Side-chain requirements of a nanobody directed at a phage tail assembly chaperone

The target was a phage tail assembly chaperone protein, or possibly one domain of it. Its site combined a helical face, where small hydrophobic residues lay among acidic and amide side chains, with a neighbouring β-strand available for backbone pairing.

Target sequence: MPIAYTWQFDSLDVFPTYQTVTDAVESMHWRLTADDGLGHQAQAYGEQKTGPIDVNDFIPYDDLTLADVQGWCETQMGPDLDAVKAVLVGQINEQISPTVVSLPPPW

Starting nanobody: EVQLVESGGGLVQAGDSLRLSCTASGRTSGSYASAWFRQAPGKEREFVSVIISYNGSTDYADSVRGRFSISADSAKNTVYLQMNSLKPEDTAVYYCAVMELEYDGDSVNLERGRHWGQGTQVTVSS

This is the structural model for those sequences.
């Protein structure tokens, strides 16, 4: 069963004024949920900076979409995204095969 | 800053075994996950294996399950990937990655860092 990954962004940190533009996103507070489709989920979150801001290729804040911000986050994370996904897979596997379980007394 | 050094790569014949090591330095104490990835020429990087420090939980890509084994020696800050029954298809640069984990209820905070090694070449000839 392939893992489904869903992005959310809790907030975006902005420079209220940056060169010629307003509310330029400086960092993204991301959240990534992994779901195996079999009843197991794992979630991670963190902060990712947007990198250099190009005022000549700028999306006004009110026009930003999830897809825009997700694309920025994935690009800037690069190889780190693979490591994040590995952590989430490991967390799901712990749910599937817990190392410790509680049993009622046999008496 | 956490630094990772992979070692153990080389040229081997199909059917041989090889053990990769990934040693971390500069890491503070705490929970972490360690993973192996690989990238063959002209292909995208793919997941190989992961081990979680908290409980020793492991997982493997289907292509290596039953042949590869991941383990850790926390006293040496080292993670191993034992690769048995190697095939030419296993030829790749192998990377280790370490993720510092901070548990926050049902979620994990990964702001502390994600670290990659430089990679080690594994070549399996037929």
């Amino acid at each position: 069963m392939p893992i489904a990954y869903t992005w959310q962004f809790d907030s975006l940190d902005v420079f209220p004024t940056y060169q010629t533009v307003t509310d330029a996103v400086e960092s993204m507070h991301w959240r990534l949920t992994a779901d195996d489709g079999l009843g197991h989920q794992a979630q991670a979150y963190g902060e990712q900076k947007t990198g250099p801001i190009d005022v000549n290729d700028f999306i006004p804040y009110d026009d930003l979409t999830l897809a825009d911000v997700q694309g920025w986050c994935e690009t800037q994370m690069g190889p780190d995204l693979d490591a994040v996904k590995a952590v989430l897979v490991g967390q799901i596997n712990e749910q599937i095969s817990p190392t410790v379980v509680s049993l009622p007394p046999p008496w | 800053e956490v630094q990772l050094v992979e070692s153990g790569g080389g040229l081997v014949q199909a059917g041989d075994s090889l053990r990769l090591s990934c040693t971390a330095s500069g890491r503070t104490s705490g929970s972490y996950a360690s993973a192996w990835f690989r990238q063959a020429p002209g292909k995208e990087r793919e997941f190989v294996s992961v081990i979680i420090s908290y409980n020793g939980s492991t997982d493997y890509a289907d292509s290596v399950r039953g042949r590869f084994s991941i383990s850790a020696d926390s006293a040496k800050n080292t993670v191993y990937l034992q690769m048995n029954s190697l095939k030419p298809e296993d030829t790749a640069v192998y990377y280790c990655a370490v993720m510092e984990l901070e548990y926050d209820g049902d979620s994990v905070n990964l702001e502390r860092g994600r670290h990659w090694g430089q990679g080690t070449q594994v070549t399996v000839s037929s």

All structures and binding effects described here were predicted rather than measured. Residues are numbered sequentially along each chain, not by an antibody scheme. Mutations were always in the binder, and each variant was built on and compared with the incumbent, the best design up to that point.

At the start, binder framework residues F37, R45, F47 and W116 covered the target helix between P79 and A86, and CDR2 followed it towards target E94. CDR3 spanned both parts of the site: its M99, L101 and Y103 rested on the helix, while its V108 and L110 formed backbone hydrogen bonds with the target strand at Q43 and Y45.

The first variant combined I52V, S57L, Y103F and E111A, and the predicted call was no difference. In CDR2, V52 withdrew from target G90, while L57 left target E94 for V89, G90 and N93. In CDR3, F103 stayed against target Q91 without the tyrosine's hydrogen bond, and A111 kept target G46 but lost E47. Gains and losses may have cancelled, and the starting design was retained.

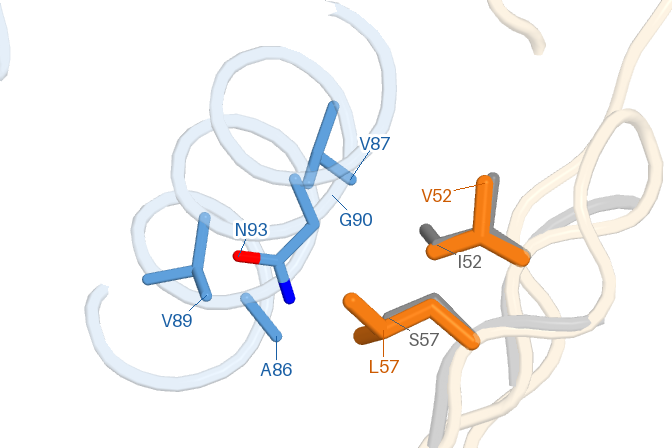
S57L and I52V near target V87, V89, G90 and N93, with the old binder laid onto the new pose; old side chains are gray, new ones orange and target residues blue. Dashes in these pictures mark polar contacts in a single prediction; only those that persist from model to model count as bonds in the text.

V108I and R114K, when placed in the incumbent, shifted predicted binding favorably. Binder I108 preserved the backbone pairing with target Q43 and Y45 and, being a carbon larger, also reached Q91 on the helix. Binder K114 kept the salt bridge to target D80 with less packing. The added reach was a plausible cause, although this comparison did not separate the mutations. Both were carried forward.

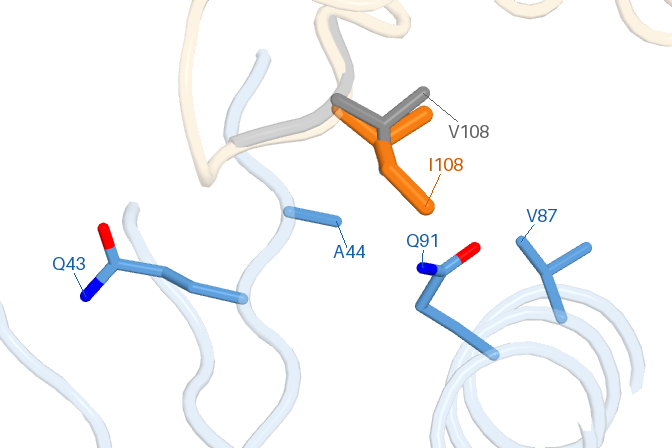
V108I among target Q43, A44, V87 and Q91.

With D106L, I108N, L110M and K114Y, predicted affinity fell sharply. The pose shifted: binder N108 bonded to target Q41 and Q43 rather than Q43 and Y45, and binder M110 took over the latter pairing. Binder Y114 could not form the salt bridge to target D80, and binder L106 found no stable partner. A polar residue at 108 may have helped push the loop out of register.

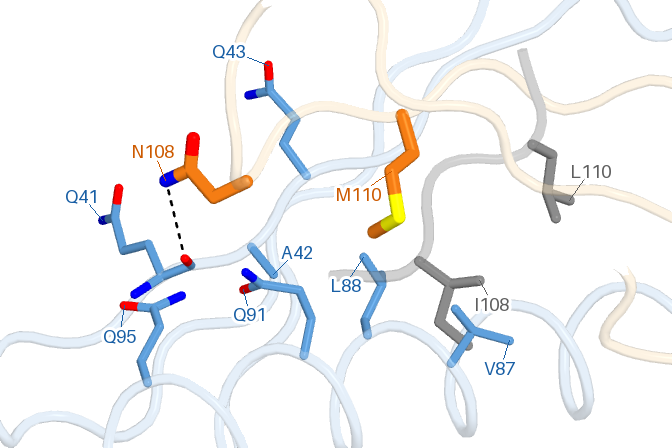
L110M and I108N near target Q41, Q43, V87 and Q91, with the old binder laid onto the new pose.

For Y54Q, D59Y, D106F and I108R, the computed call was far worse. In the incumbent, binder Y54 hydrogen-bonded to target Q91, binder D59 lay on target A86, and binder D106 only grazed the strand. The variant could not be placed reliably, so its contacts were unknown. Forcing a charge into the space held by I108 was one possible cause.

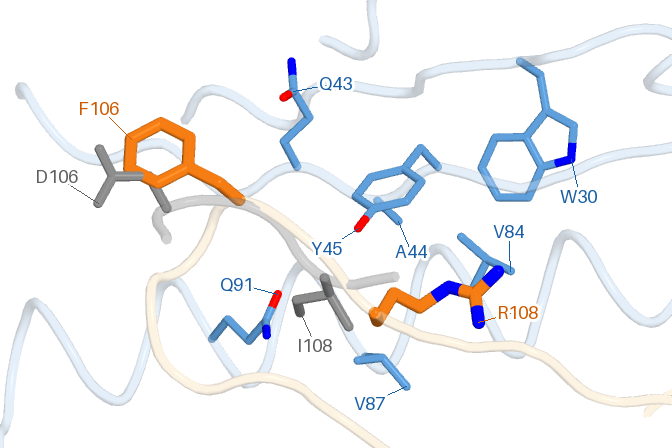
I108R and D106F with target W30, Q43, Y45, V87 and Q91.

M99F, introduced into the incumbent, left predicted binding where it was. The ring rested on target A83 as the methionine had, and a new salt bridge between binder R45 and target D80 brought no evident benefit. The variant was set aside.

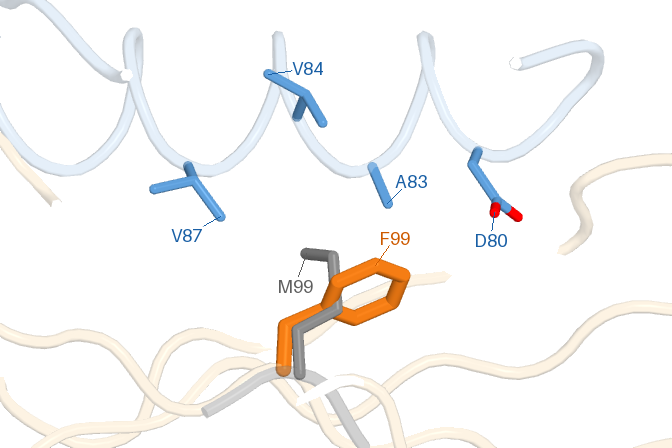
M99F beside target D80, A83, V84 and V87.

With S107T, modelled affinity stayed level, and the incumbent stood. Threonine retained the serine's hydrogen bond to target Q43 and its contact with Y45, adding only some packing against Q43.

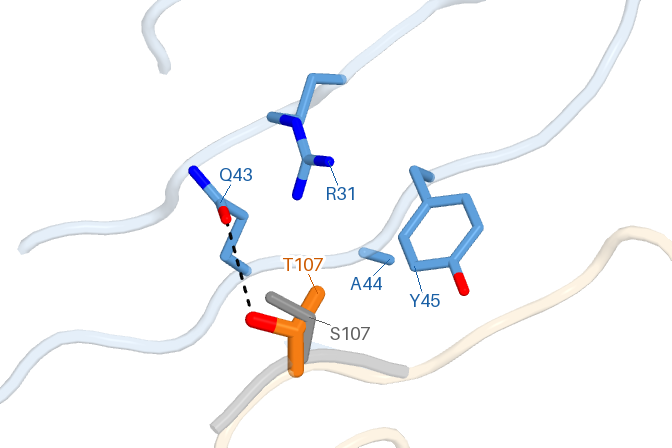
S107T beside target R31, Q43 and Y45.

For M99F, D106N, S107T and N109K together, the predicted call was better. Where the aspartate had only brushed target Q43, binder N106 paired with its backbone and hydrogen-bonded to target Q91 and Q95, linking strand and helix. Binder F99 added contact with target D80. Binder T107 and K109 remained on target Y45, although T107 lost its hydrogen bond and binder D104 let go of Y45. The contacts pointed to N106, but its contribution was not isolated, and all four mutations entered the incumbent.

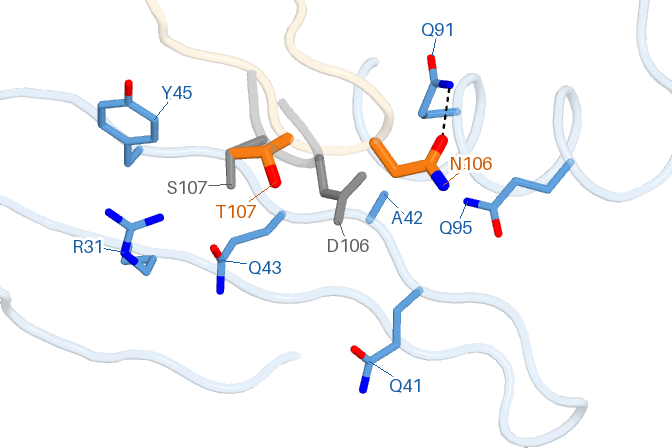
D106N and S107T with target Q43, Y45, Q91 and Q95.

T107Q, placed in this new incumbent, shifted predicted binding unfavorably. Glutamine merely skimmed target R31, Q43 and Y45 instead of sitting on the Y45 ring, and binder Y54 lost its hydrogen bond to target Q91. A long, flexible side chain seemed a poorer fit here than a compact one.

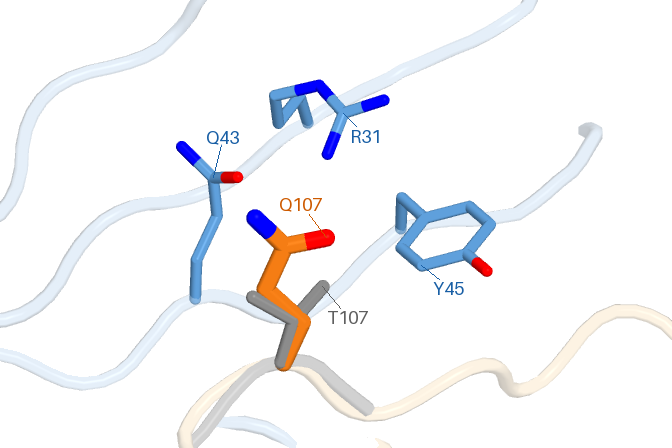
T107Q beside target R31, Q43 and Y45.

With N106D and R112P, computed affinity fell. Binder D106 kept the asparagine's bonds to target Q43, Q91 and Q95, and neither residue at binder position 112 touched the target consistently, so the contacts did not explain the loss. Either the added charge or the backbone restriction of proline could have been responsible.

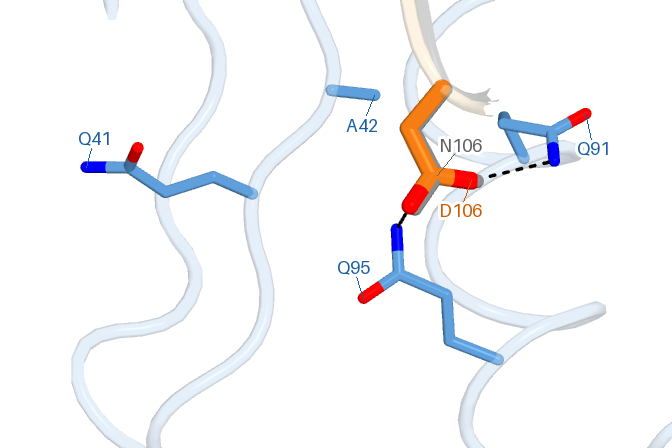
N106D among target Q41, A42, Q91 and Q95.

For I52L and N106Y, the predicted call was far worse. Binder L52 stayed on target V87 and added G90. Binder Y106 preserved the backbone pairing but lost the hydrogen bonds to target Q91 and Q95. A bulky ring probably could not replace a small amide between these glutamines, although the leucine may also have contributed.

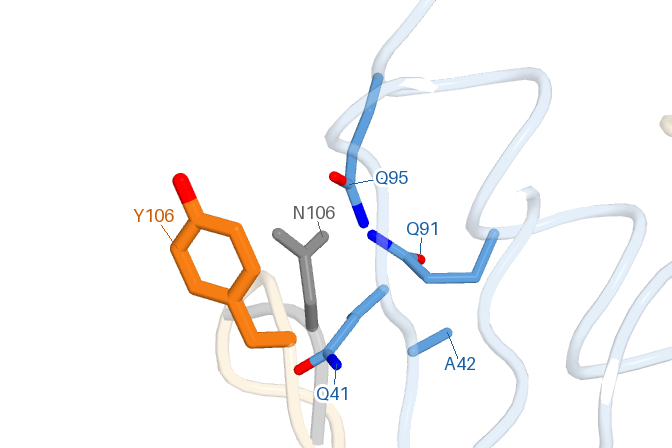
N106Y among target Q41, A42, Q91 and Q95.

L101M and N106T, set into the incumbent, greatly weakened modelled binding. Binder M101 lay on target V87 just as leucine had, whereas binder T106 lost its bonds to target Q43, Q91 and Q95. Binder Y54 and N55 also loosened their hold on target E94. The shorter polar reach of threonine was the likelier cause.

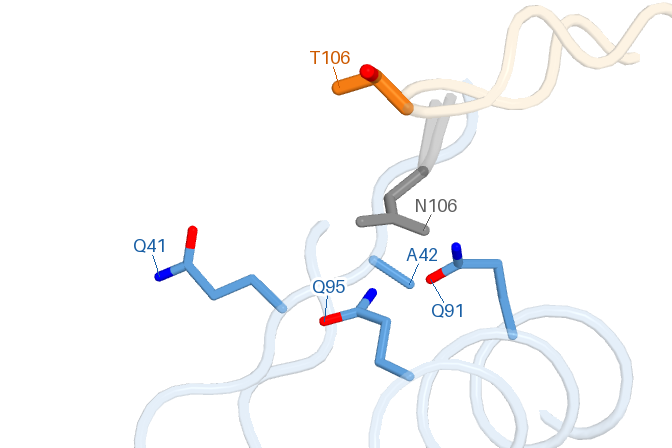
N106T among target Q41, A42, Q91 and Q95.

With D104E, predicted affinity was essentially unchanged. The aspartate had no lasting contact, while the longer glutamate reached target Y45 and hydrogen-bonded to it. That bond may only have repaid the cost of displacing water, and the mutation was not kept.

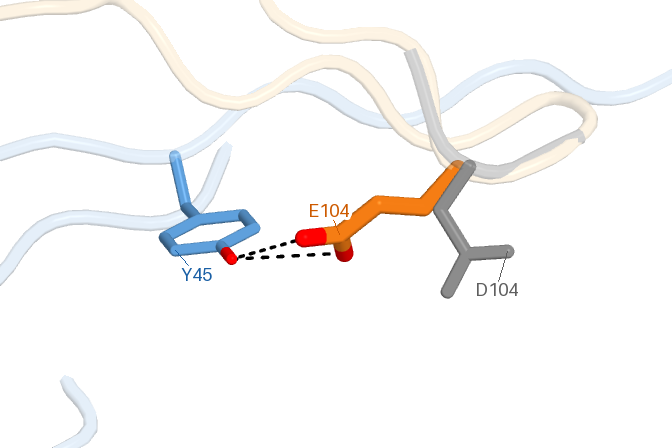
D104E beside target Y45.

For the reversion T107S, the computed call was far worse. Serine still touched target Y45 and regained a hydrogen bond to Q43, but the adjacent binder N106 lost its backbone bond to target Q43 and its hydrogen bond to Q91. The β-branched threonine probably held the loop in the extended shape that N106 needed. This would explain why the two residues had been interchangeable earlier, when position 106 was scarcely engaged.

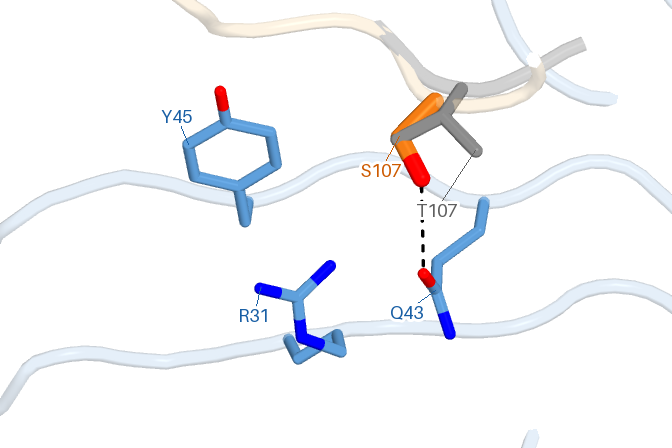
T107S beside target R31, Q43 and Y45.

I52F, placed in the incumbent, shifted predicted binding very unfavorably. The ring lay on target G90 rather than V87, and binder F37 and F47 slid along the target helix from P79, D80 and D82 to D82, A83 and A86. The aromatic side chain seemed too large to fit without moving the framework.

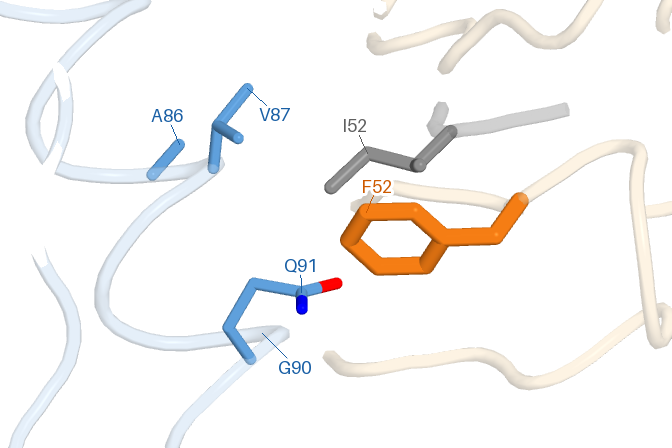
I52F near target A86, V87, G90 and Q91.

With I108V, modelled affinity dropped steeply. Valine maintained the strand pairing and the contact with target V87, but neither it nor binder N106 now packed against target Q91. Made alone, this reversion showed how much one carbon mattered in this background, presumably by filling the space between strand and helix.

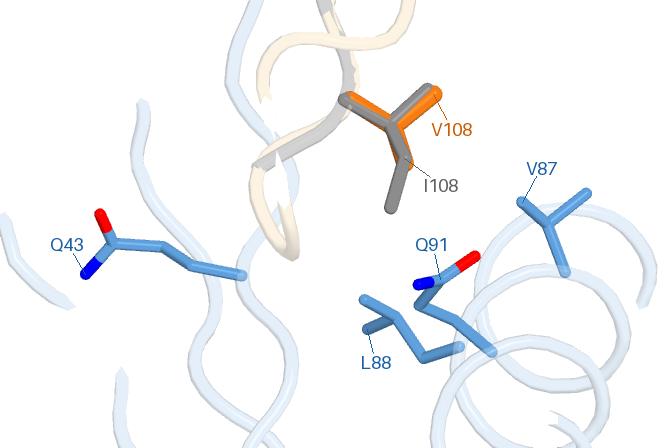
I108V among target Q43, V87, L88 and Q91.

For K114R, the predicted call was no difference. Arginine gave up the lysine's salt bridge to target D80, but binder R112 formed one instead, suggesting that either position could supply the charge. Lysine was retained.

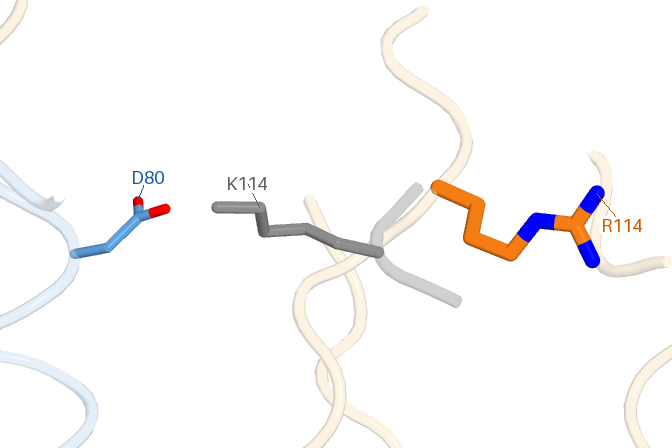
K114R near target D80.

L110V, introduced into the incumbent, moved predicted binding in the favorable direction and was carried forward. Valine kept the backbone bond to target Y45 and gained packing on W30. Binder R112 now hydrogen-bonded to target Q48 and lay against M77 and D80, while binder K114 lost its salt bridge. The smaller, strand-favoring residue may have let this end of CDR3 settle closer.

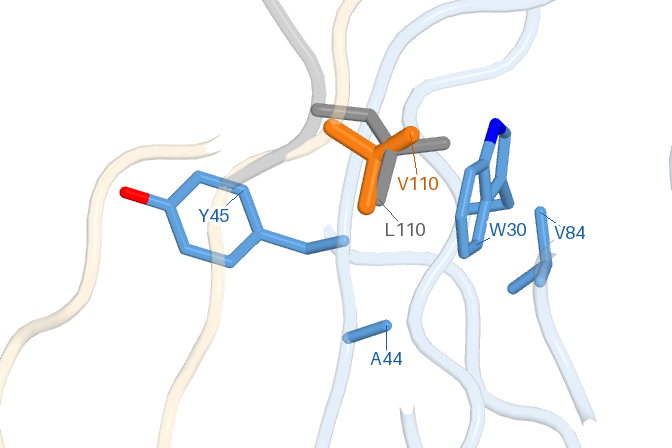
L110V among target W30, A44, Y45 and V84.

With S57G, Y103L, I108T and V110A, computed affinity fell a long way, and no dependable model of the complex emerged. Binder S57 had been peripheral, but binder Y103, I108 and V110 had together covered target Q91, V87 and W30. Trimming all three probably removed too much hydrophobic surface, although no single mutation could be blamed.

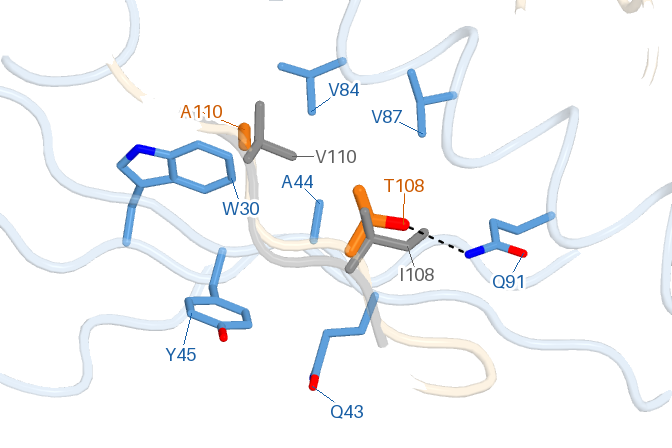
I108T and V110A with target W30, Y45, V84, V87 and Q91.

For Y54R, the predicted call was no difference, and tyrosine stayed. Arginine abandoned the hydrogen bond to target Q91 and the packing on E94 without finding another partner, which suggested that these CDR2 contacts contributed little.

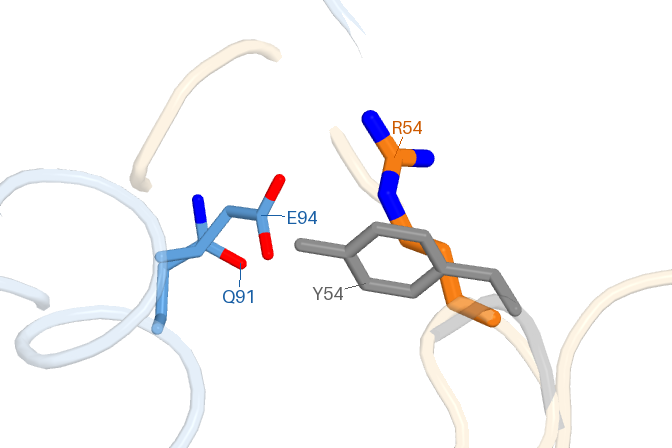
Y54R near target Q91 and E94.

The best design overall was therefore the incumbent established by L110V. It carried M99F, D106N, S107T, V108I, N109K, L110V and R114K, all in CDR3, and was predicted to bind far better than the starting nanobody, with a confidently modelled interface.

Final sequence: EVQLVESGGGLVQAGDSLRLSCTASGRTSGSYASAWFRQAPGKEREFVSVIISYNGSTDYADSVRGRFSISADSAKNTVYLQMNSLKPEDTAVYYCAVFELEYDGNTIKVERGKHWGQGTQVTVSS

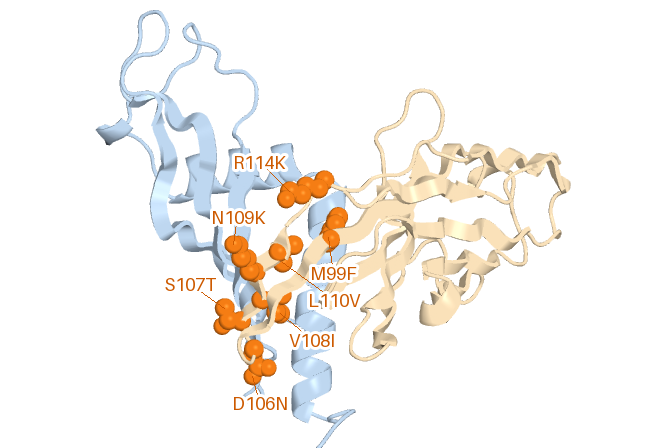
The whole final complex, with the target pale blue, the binder pale orange and side chains that differ from the start as orange spheres.

Taken together, the predictions favored a binder whose residues 106 to 110 paired with the target strand at Q43 and Y45 while also reaching the helix. The preferred binder side chains were a small neutral amide at 106 for target Q91 and Q95, threonine at 107 against target Y45, isoleucine at 108 for target V87 and Q91, and valine at 110 against target W30. Around this core, the favored designs kept a medium-sized aliphatic residue at binder position 52 and a positive charge near target D80, supplied from binder position 112 or 114. Binder positions 54, 99 and 104 tolerated the single substitutions tried.

The predictions disfavored an aromatic ring at binder position 52, glutamine at 107 and, once N106 was engaged, even a one-carbon trim at 107 or 108. Variants with a polar or charged residue at 108, or a bulky one at 106, also fared badly, although always in the company of other mutations. Extra polar contacts at the rim counted for little beside a closely fitted CDR3 that held strand and helix at once.